# Replacements in a nanobody against a gammaproteobacterial phage-related protein

The target was a phage-related protein from Gammaproteobacteria.

Target sequence: MDGKPIKWRGSSYEDIKDDHIFTPRARRDAGFQLSQVQRGLDPEDWKPFDVVGAGTKEIRINHDDGWFRVMYVAKFPEAVYVLHCFKKKTATTSKRDKEITAARYKAVIEERSKK

Starting nanobody (VHH), numbered sequentially: EVQLVESGGGLVQAGGSLRLFCAASGFAVSKDGMAWLRQAPGKRREWVALISISRYTYYAKSVKDRFTISRDNAKNTVSLQMNSLKPEDTAIYFCAKLEWDVVGVKVSWGQGTQVTVSS

Modelled complex:
């Protein structure tokens, strides 16, 4: 089951592994969705989120015990970049979550320009 | 202990249908991804159909629109309806439990059931 590797930005890996943020079931669901993205496929439920950076997509995981999101960009050939993982508190994505995602997107672009 | 027992295989004429069943014990089929894989003689085991935790279904190109995966949470079973069968569908079919984490997947699968499609 080969595919592009994942590069976890900032605290995104620690956040998705934190049971206070992602339930174990949500984490397993996210793992499957990311495996599809690694193979060049879209997640089951996603939205474009270009406002934080071109090509950014939001994986949507809606379970009985919460709504979970994984922000990623996969257009680059070397990796799927996971930018931010969070549990939603309201129907709209918070300003803070957008700012975190955008800052990490910008960091990816800067690192890529340096080789 | 996780156990997966496949049944429903057999010999069928091309163009015919079979329904495979997978009885699960030691876990709930609703809590993980479930899949069917197959292995034809001399070939690698290949993915056939998958039903995700969120009940989305996925199929290999070779079986899309002919095969249907479904899950019965009350009976704790997964099934594969196989229609318009072709000789190239001949294989041992395995039911699988897929335990994803964010870096990989652990696969548990049963002993398999033989499907043979005659021309």
């Amino acid at each position: 089951m080969d595919g592009k590797p994942i590069k976890w930005r900032g605290s995104s890996y620690e956040d998705i592994k934190d049971d206070h943020i992602f339930t174990p079931r949500a984490r397993r669901d996210a793992g499957f969705q990311l495996s599809q993205v690694q193979r060049g496929l879209d997640p089951e439920d996603w939205k474009p989120f270009d406002v934080v950076g071109a090509g950014t997509k939001e994986i949507r995981i809606n379970h009985d015990d919460g709504w979970f999101r994984v922000m990623y960009v996969a257009k680059f050939p070397e990796a799927v970049y996971v930018l931010h993982c969070f549990k939603k508190k309201t129907a709209t994505t918070s300003k803070r979550d957008k700012e975190i995602t955008a800052a990490r997107y910008k960091a990816v672009i800067e690192e890529r320009s340096k080789k | 202990e996780v156990q997966l027992v496949e049944s429903g295989g057999g010999l069928v004429q091309a163009g015919g249908s079979l329904r495979l069943f997978c009885a699960a014990s030691g876990f709930a089929v609703s809590k993980d991804g479930m899949a069917w894989l197959r292995q034809a003689p001399g070939k690698r085991r290949e993915w056939v159909a998958l039903i995700s935790i969120s009940r989305y279904t996925y199929y290999a190109k070779s079986v899309k629109d002919r095969f249907t995966i479904s899950r019965d949470n009350a009976k704790n079973t997964v099934s594969l309806q196989m229609n318009s069968l072709k000789p190239e569908d001949t294989a041992i079919y395995f039911c699988a439990k897929l335990e994803w984490d964010v870096v990989g997947v652990k696969v548990s699968w049963g002993q398999g059931t033989q499907v043979t499609v005659s021309s």

All structures and binding outcomes described here were predicted by computation, and none was measured in an assay.

## Round 1: Y to F at position 58 and W to R at position 100

Replacing Y with F at position 58 and W with R at position 100 gave a variant that scored far below the incumbent, the starting design. Y58 in CDR2 had lain against target F32 and E44 and hydrogen-bonded to the latter, while W100 in CDR3 had covered the target's helical residues R28, G31, F32 and S35. The variant could not be placed reliably, but losing a hydroxyl and bringing a positive charge near target R28 were both plausible costs.

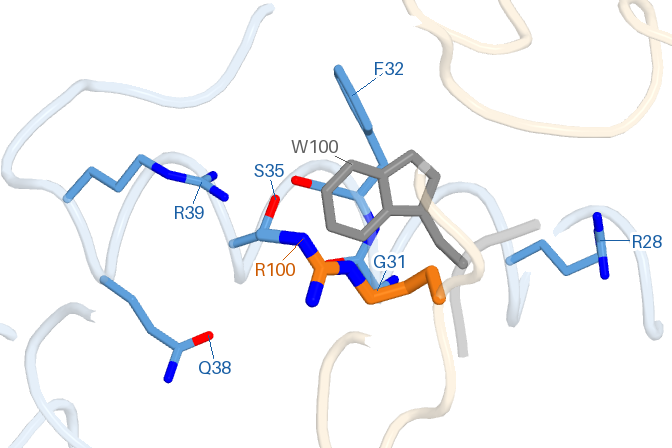
W to R at position 100, with the old side chain in gray, the new one in orange, and target residues including R28, G31, F32 and S35 in blue. Dashes in these pictures mark polar contacts in a single prediction; the text follows the consensus of the predictions, so the two can differ.

## Round 2: S to G at position 30

S to G at position 30, in CDR1, was predicted to be damaging. The serine had only grazed target R25, and the variant's binding mode was uncertain, so the contacts did not explain the loss. Glycine may have made the loop too flexible.

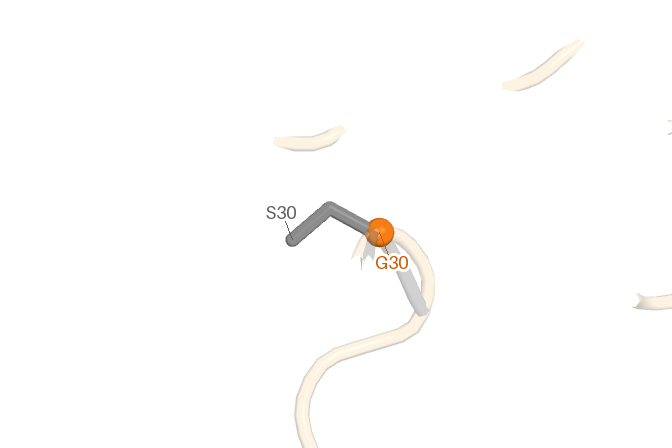
S to G at position 30, laid onto the incumbent's pose, with no target residue near enough to draw.

## Round 3: S to Y at position 52 and E to D at position 99

Predicted affinity was lower with S to Y at position 52 and E to D at position 99. Binder S52 had sat against target F32 and hydrogen-bonded to target E44, whereas binder E99 had scarcely reached target R28. No dependable model emerged, though crowding by the much larger tyrosine seemed a reasonable explanation.

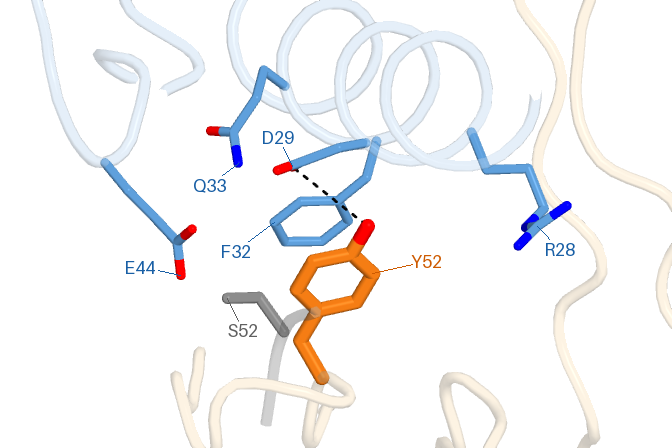
S to Y at position 52, near target D29, F32 and E44.

## Round 4: W to N at position 100 and D to S at position 101

The variant combining W to N at position 100 with D to S at position 101 was inferior by the score. Its orientation was unresolved, but asparagine probably could not cover the target helix as the broad tryptophan ring had. Binder D101 had only brushed target G31, although losing its charge may also have mattered.

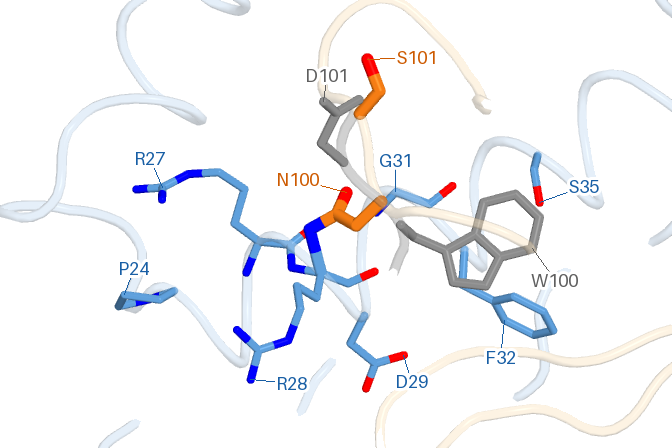
W to N at position 100 and D to S at position 101, beside target R28, G31, F32 and S35.

## Round 5: S to Y at position 54

With S to Y at position 54, the nanobody scored below the incumbent. This CDR2 serine had hydrogen-bonded to target D29. Tyrosine holds its hydroxyl much farther from the backbone and may not have fitted, although the modelled complex was too uncertain to show this.

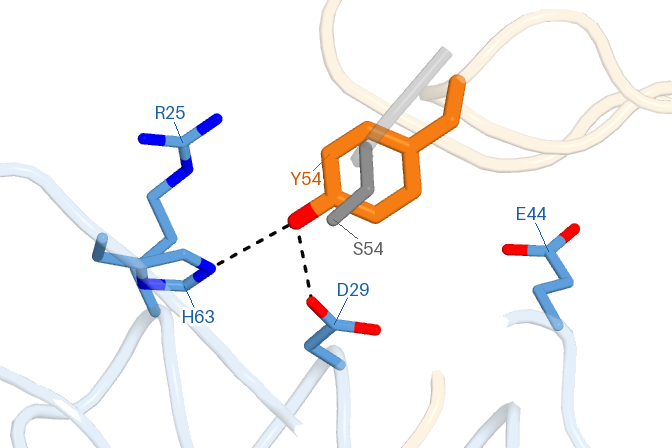
S to Y at position 54, with target R25, D29, E44 and H63.

## Round 6: K to W at position 31 and W to D at position 100

Together, K to W at position 31 and W to D at position 100 lowered predicted affinity. Binder K31 had made only marginal contact with target R25 and R28, and the new contacts could not be established. Aspartate at 100 might have complemented target R28, but it offered no aromatic surface and would be costly to bury beside target F32.

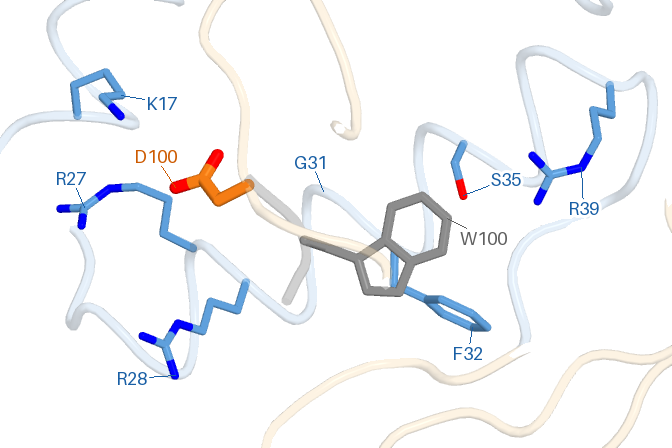
W to D at position 100, among target R28, G31, F32 and S35.

## Round 7: Y to R at position 56 and W to Q at position 100

Pairing Y to R at position 56 with W to Q at position 100 was predicted to be damaging. Two binder rings were removed, one from against target E44 and the other from the target helix. The variant had no convincing placement, and any attraction between the new arginine and target E44 apparently failed to compensate.

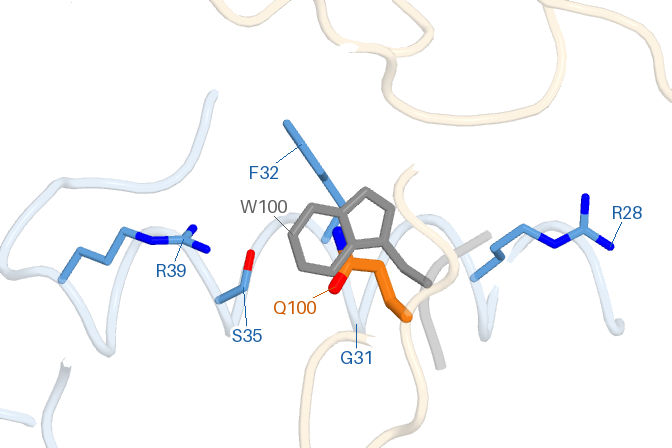
W to Q at position 100, facing target R28, G31, F32 and S35.

## Round 8: S to R at position 52 and D to I at position 101

Predicted affinity was far lower after S to R at position 52 and D to I at position 101. The resulting geometry was unreliable. Despite a charge suited to target E44, arginine may have been too long for the serine's place beside target F32, and the share due to isoleucine could not be separated.

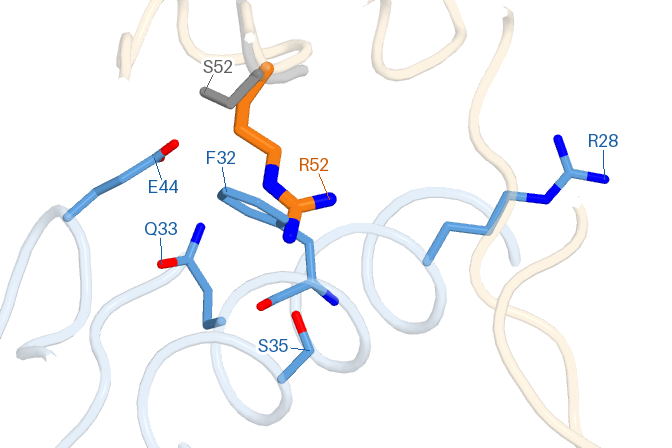
S to R at position 52, laid onto the incumbent's pose near target F32 and E44.

## Round 9: D to R at position 32 and Y to R at position 56

A design carrying D to R at position 32 and Y to R at position 56 scored below the incumbent. Binder D32 had formed a salt bridge with target R28, so reversing its charge probably turned attraction into repulsion. The tyrosine ring resting on target E44 was also gone, and no trustworthy arrangement was found.

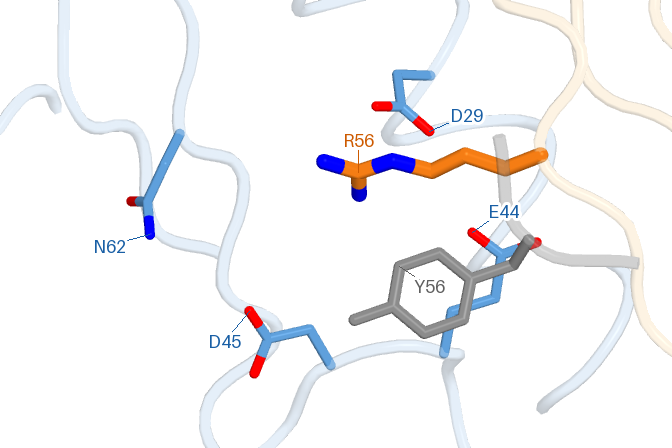
Y to R at position 56, with target D29, E44 and D45.

## Round 10: I to Y at position 53 and W to L at position 100

I to Y at position 53 with W to L at position 100 proved inferior by the score. Binder I53 had nestled against target R25, R28 and D29. In the absence of a reliable structure, two inferences remained open: tyrosine was too bulky there, or leucine, though hydrophobic, was a poor substitute for a flat ring at 100.

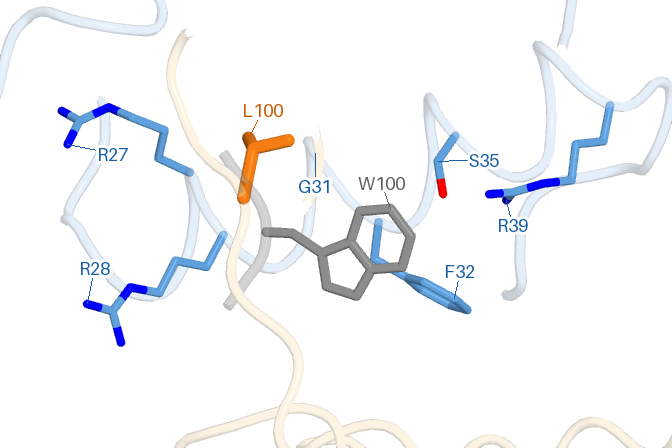
W to L at position 100, superimposed on the incumbent's pose by target R28, G31, F32 and S35.

## Round 11: S to K at position 54 and Y to L at position 58

The combination of S to K at position 54 and Y to L at position 58 had lower predicted affinity. The original residues had hydrogen-bonded to target D29 and E44, respectively, and the tyrosine had also leaned on target F32. Leucine lacked both ring and hydroxyl, and the model left unclear whether lysine reached target D29.

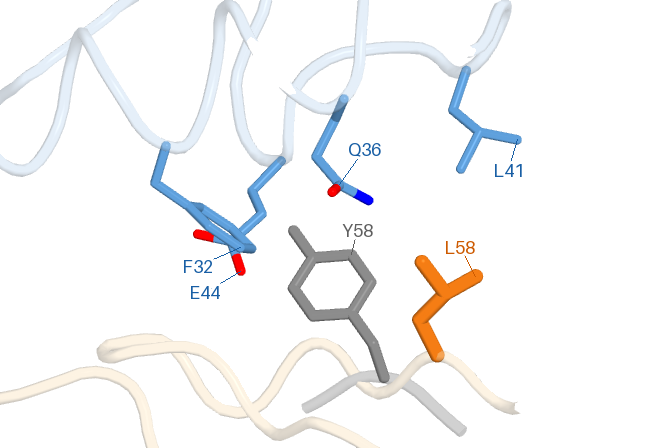
Y to L at position 58, near target F32, Q36, L41 and E44.

## Round 12: Y to F at position 58

On its own, Y to F at position 58 was predicted to be damaging. Although the variant's placement was doubtful, only a hydroxyl had been removed, which implicated the hydrogen bond to target E44. The larger loss in round 1 suggested that arginine at binder position 100 had added a penalty of its own.

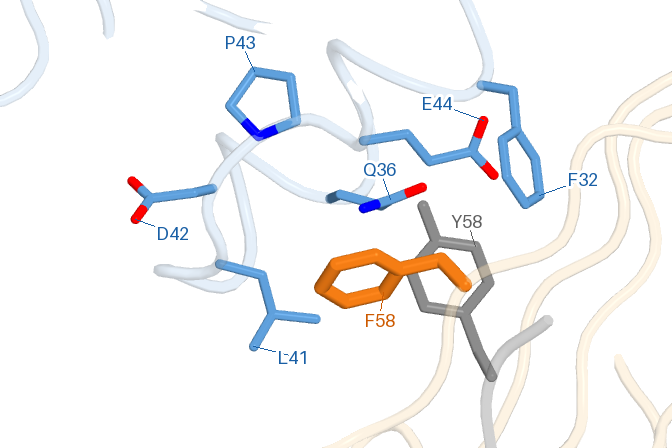
Y to F at position 58, beside target F32, Q36 and E44.

## Round 13: W to Q at position 100

The single replacement of W to Q at position 100 scored below the incumbent, still the starting design. It was thus unfavorable even without its partner from round 7. No clear binding mode was obtained, but a flexible, polar amide probably matched the surface around target G31 and F32 less well than a ring.

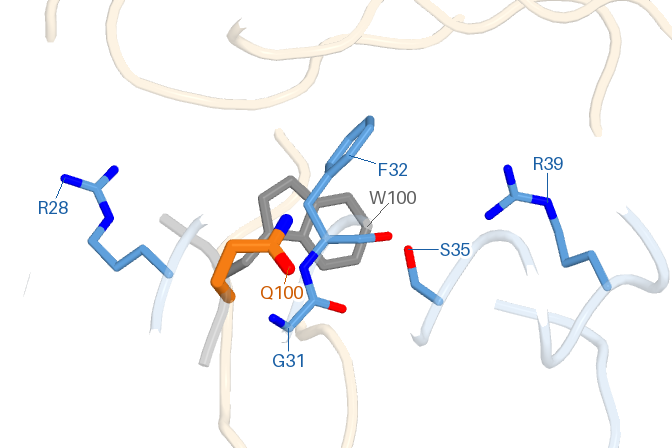
W to Q at position 100, with target R28, G31, F32, S35 and R39.

## Round 14: K to Y at position 31 and W to Y at position 100

With K to Y at position 31 and W to Y at position 100, predicted affinity was far higher, and the variant became the incumbent. Whereas lysine had hardly met the target, binder Y31 rested on target R25 and made a backbone hydrogen bond to target R28. Binder Y100 still covered target G31, F32 and S35 but no longer lay against R28. Removing a positive charge near two arginines while keeping a ring on the helix plausibly helped, though neither replacement was tested alone.

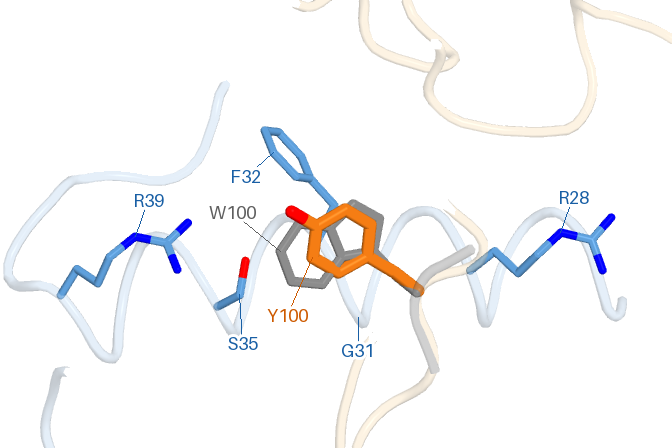
W to Y at position 100, alongside target R28, G31, F32 and S35.

## Round 15: G to V at position 33

G to V at position 33 was predicted to be advantageous and was carried forward with both tyrosines. This CDR1 glycine had made no consistent target contact, whereas valine reached target F32. The small hydrophobic side chain probably filled space beside a ring already contacted by binder L50, S52, Y58 and Y100.

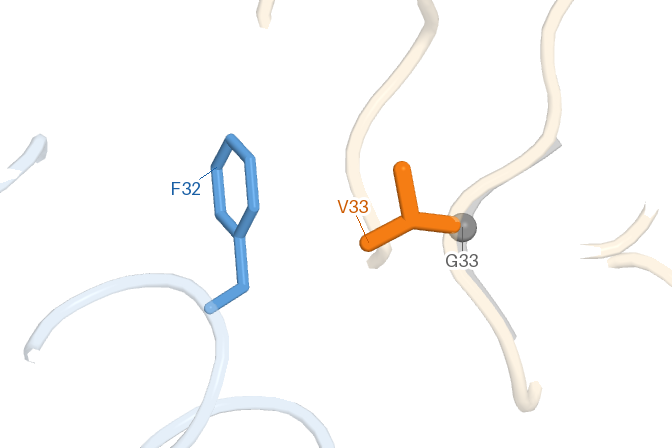
G to V at position 33, next to target F32.

## Round 16: S to G at position 52 and V to A at position 102

The variant with S to G at position 52 and V to A at position 102 was far inferior to the incumbent by the score. Binder G52 lost the hydrogen bond to target E44 and most contact with target F32, while binder A102 kept target W8 and Y13 but no longer reached I16.

Contacts also shifted elsewhere in CDR2. Binder Y58 lost its contact with target F32 and its hydrogen bond to target E44. Binder R55 gained a backbone hydrogen bond to that glutamate, and binder Y56 met target F32 and hydrogen-bonded to target Q36. These gains apparently did not offset the losses.

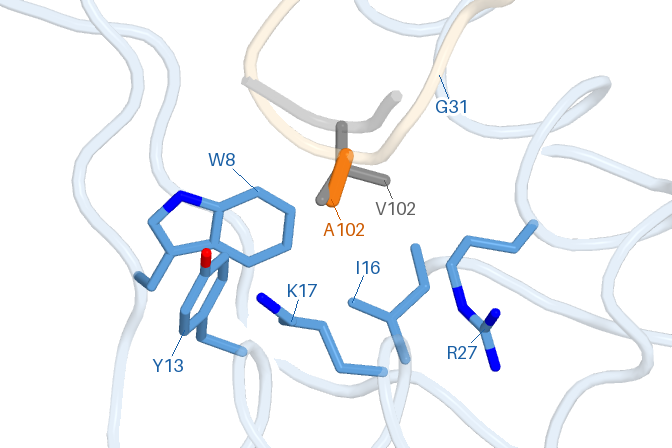
V to A at position 102, among target W8, Y13, I16 and K17.

## Round 17: Y to F at position 31 and I to L at position 53

Y to F at position 31 and I to L at position 53 were predicted to be tolerated, scoring about level with the incumbent, which was retained. Binder F31 stayed against target R25 without the backbone hydrogen bond to R28, and binder L53 kept target R25 and D29 but lost R28. Those two contacts with target R28 therefore appeared dispensable in this setting.

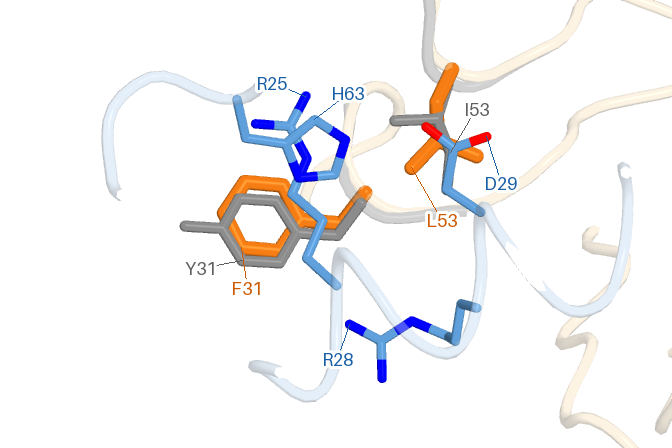
I to L at position 53 and Y to F at position 31, with target R25, R28, D29 and H63.

## The design with Y31, V33 and Y100

The best design came from round 15 and scored far above the start. It carried K to Y at position 31, G to V at position 33 and W to Y at position 100, and its interface was modelled with confidence.

Final sequence: EVQLVESGGGLVQAGGSLRLFCAASGFAVSYDVMAWLRQAPGKRREWVALISISRYTYYAKSVKDRFTISRDNAKNTVSLQMNSLKPEDTAIYFCAKLEYDVVGVKVSWGQGTQVTVSS

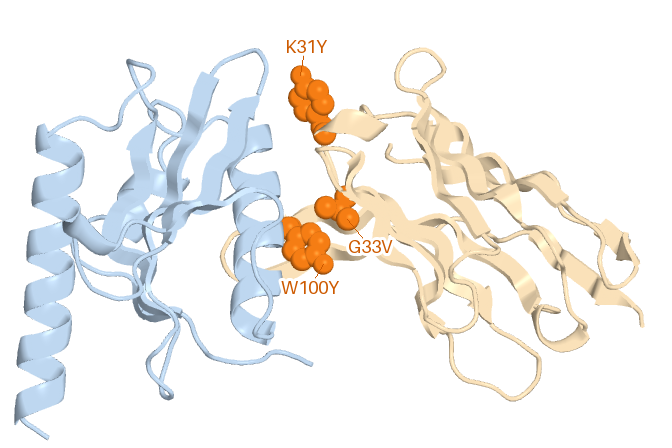
The whole final complex, with the target in pale blue, the binder in pale orange and the side chains that differ from the start as orange spheres.

The predictions favored a binder that surrounded target F32, using hydrophobic V33 and L50, a small polar S52 and aromatic Y58 and Y100. Binder S52 and Y58 also hydrogen-bonded to target E44, and binder Y56 to its backbone. Around target R25 and R28, the preferred combination was an aromatic residue at binder position 31, an acid at 32 and a branched aliphatic residue at 53. In CDR3, hydrophobic V102 met target W8, Y13 and I16, binder V103 added contact with target Y13, and binder D101 formed a salt bridge with target K17.

The predictions disfavored glycine at binder position 30, tyrosine at 54, loss of the hydroxyl at 58 and every variant with a non-aromatic residue at 100. Less certainly, because the replacements came in pairs, they argued against arginine at 32 or 56, enlarging or removing the side chain at 52, giving up the acid at 101 and shortening the valine at 102.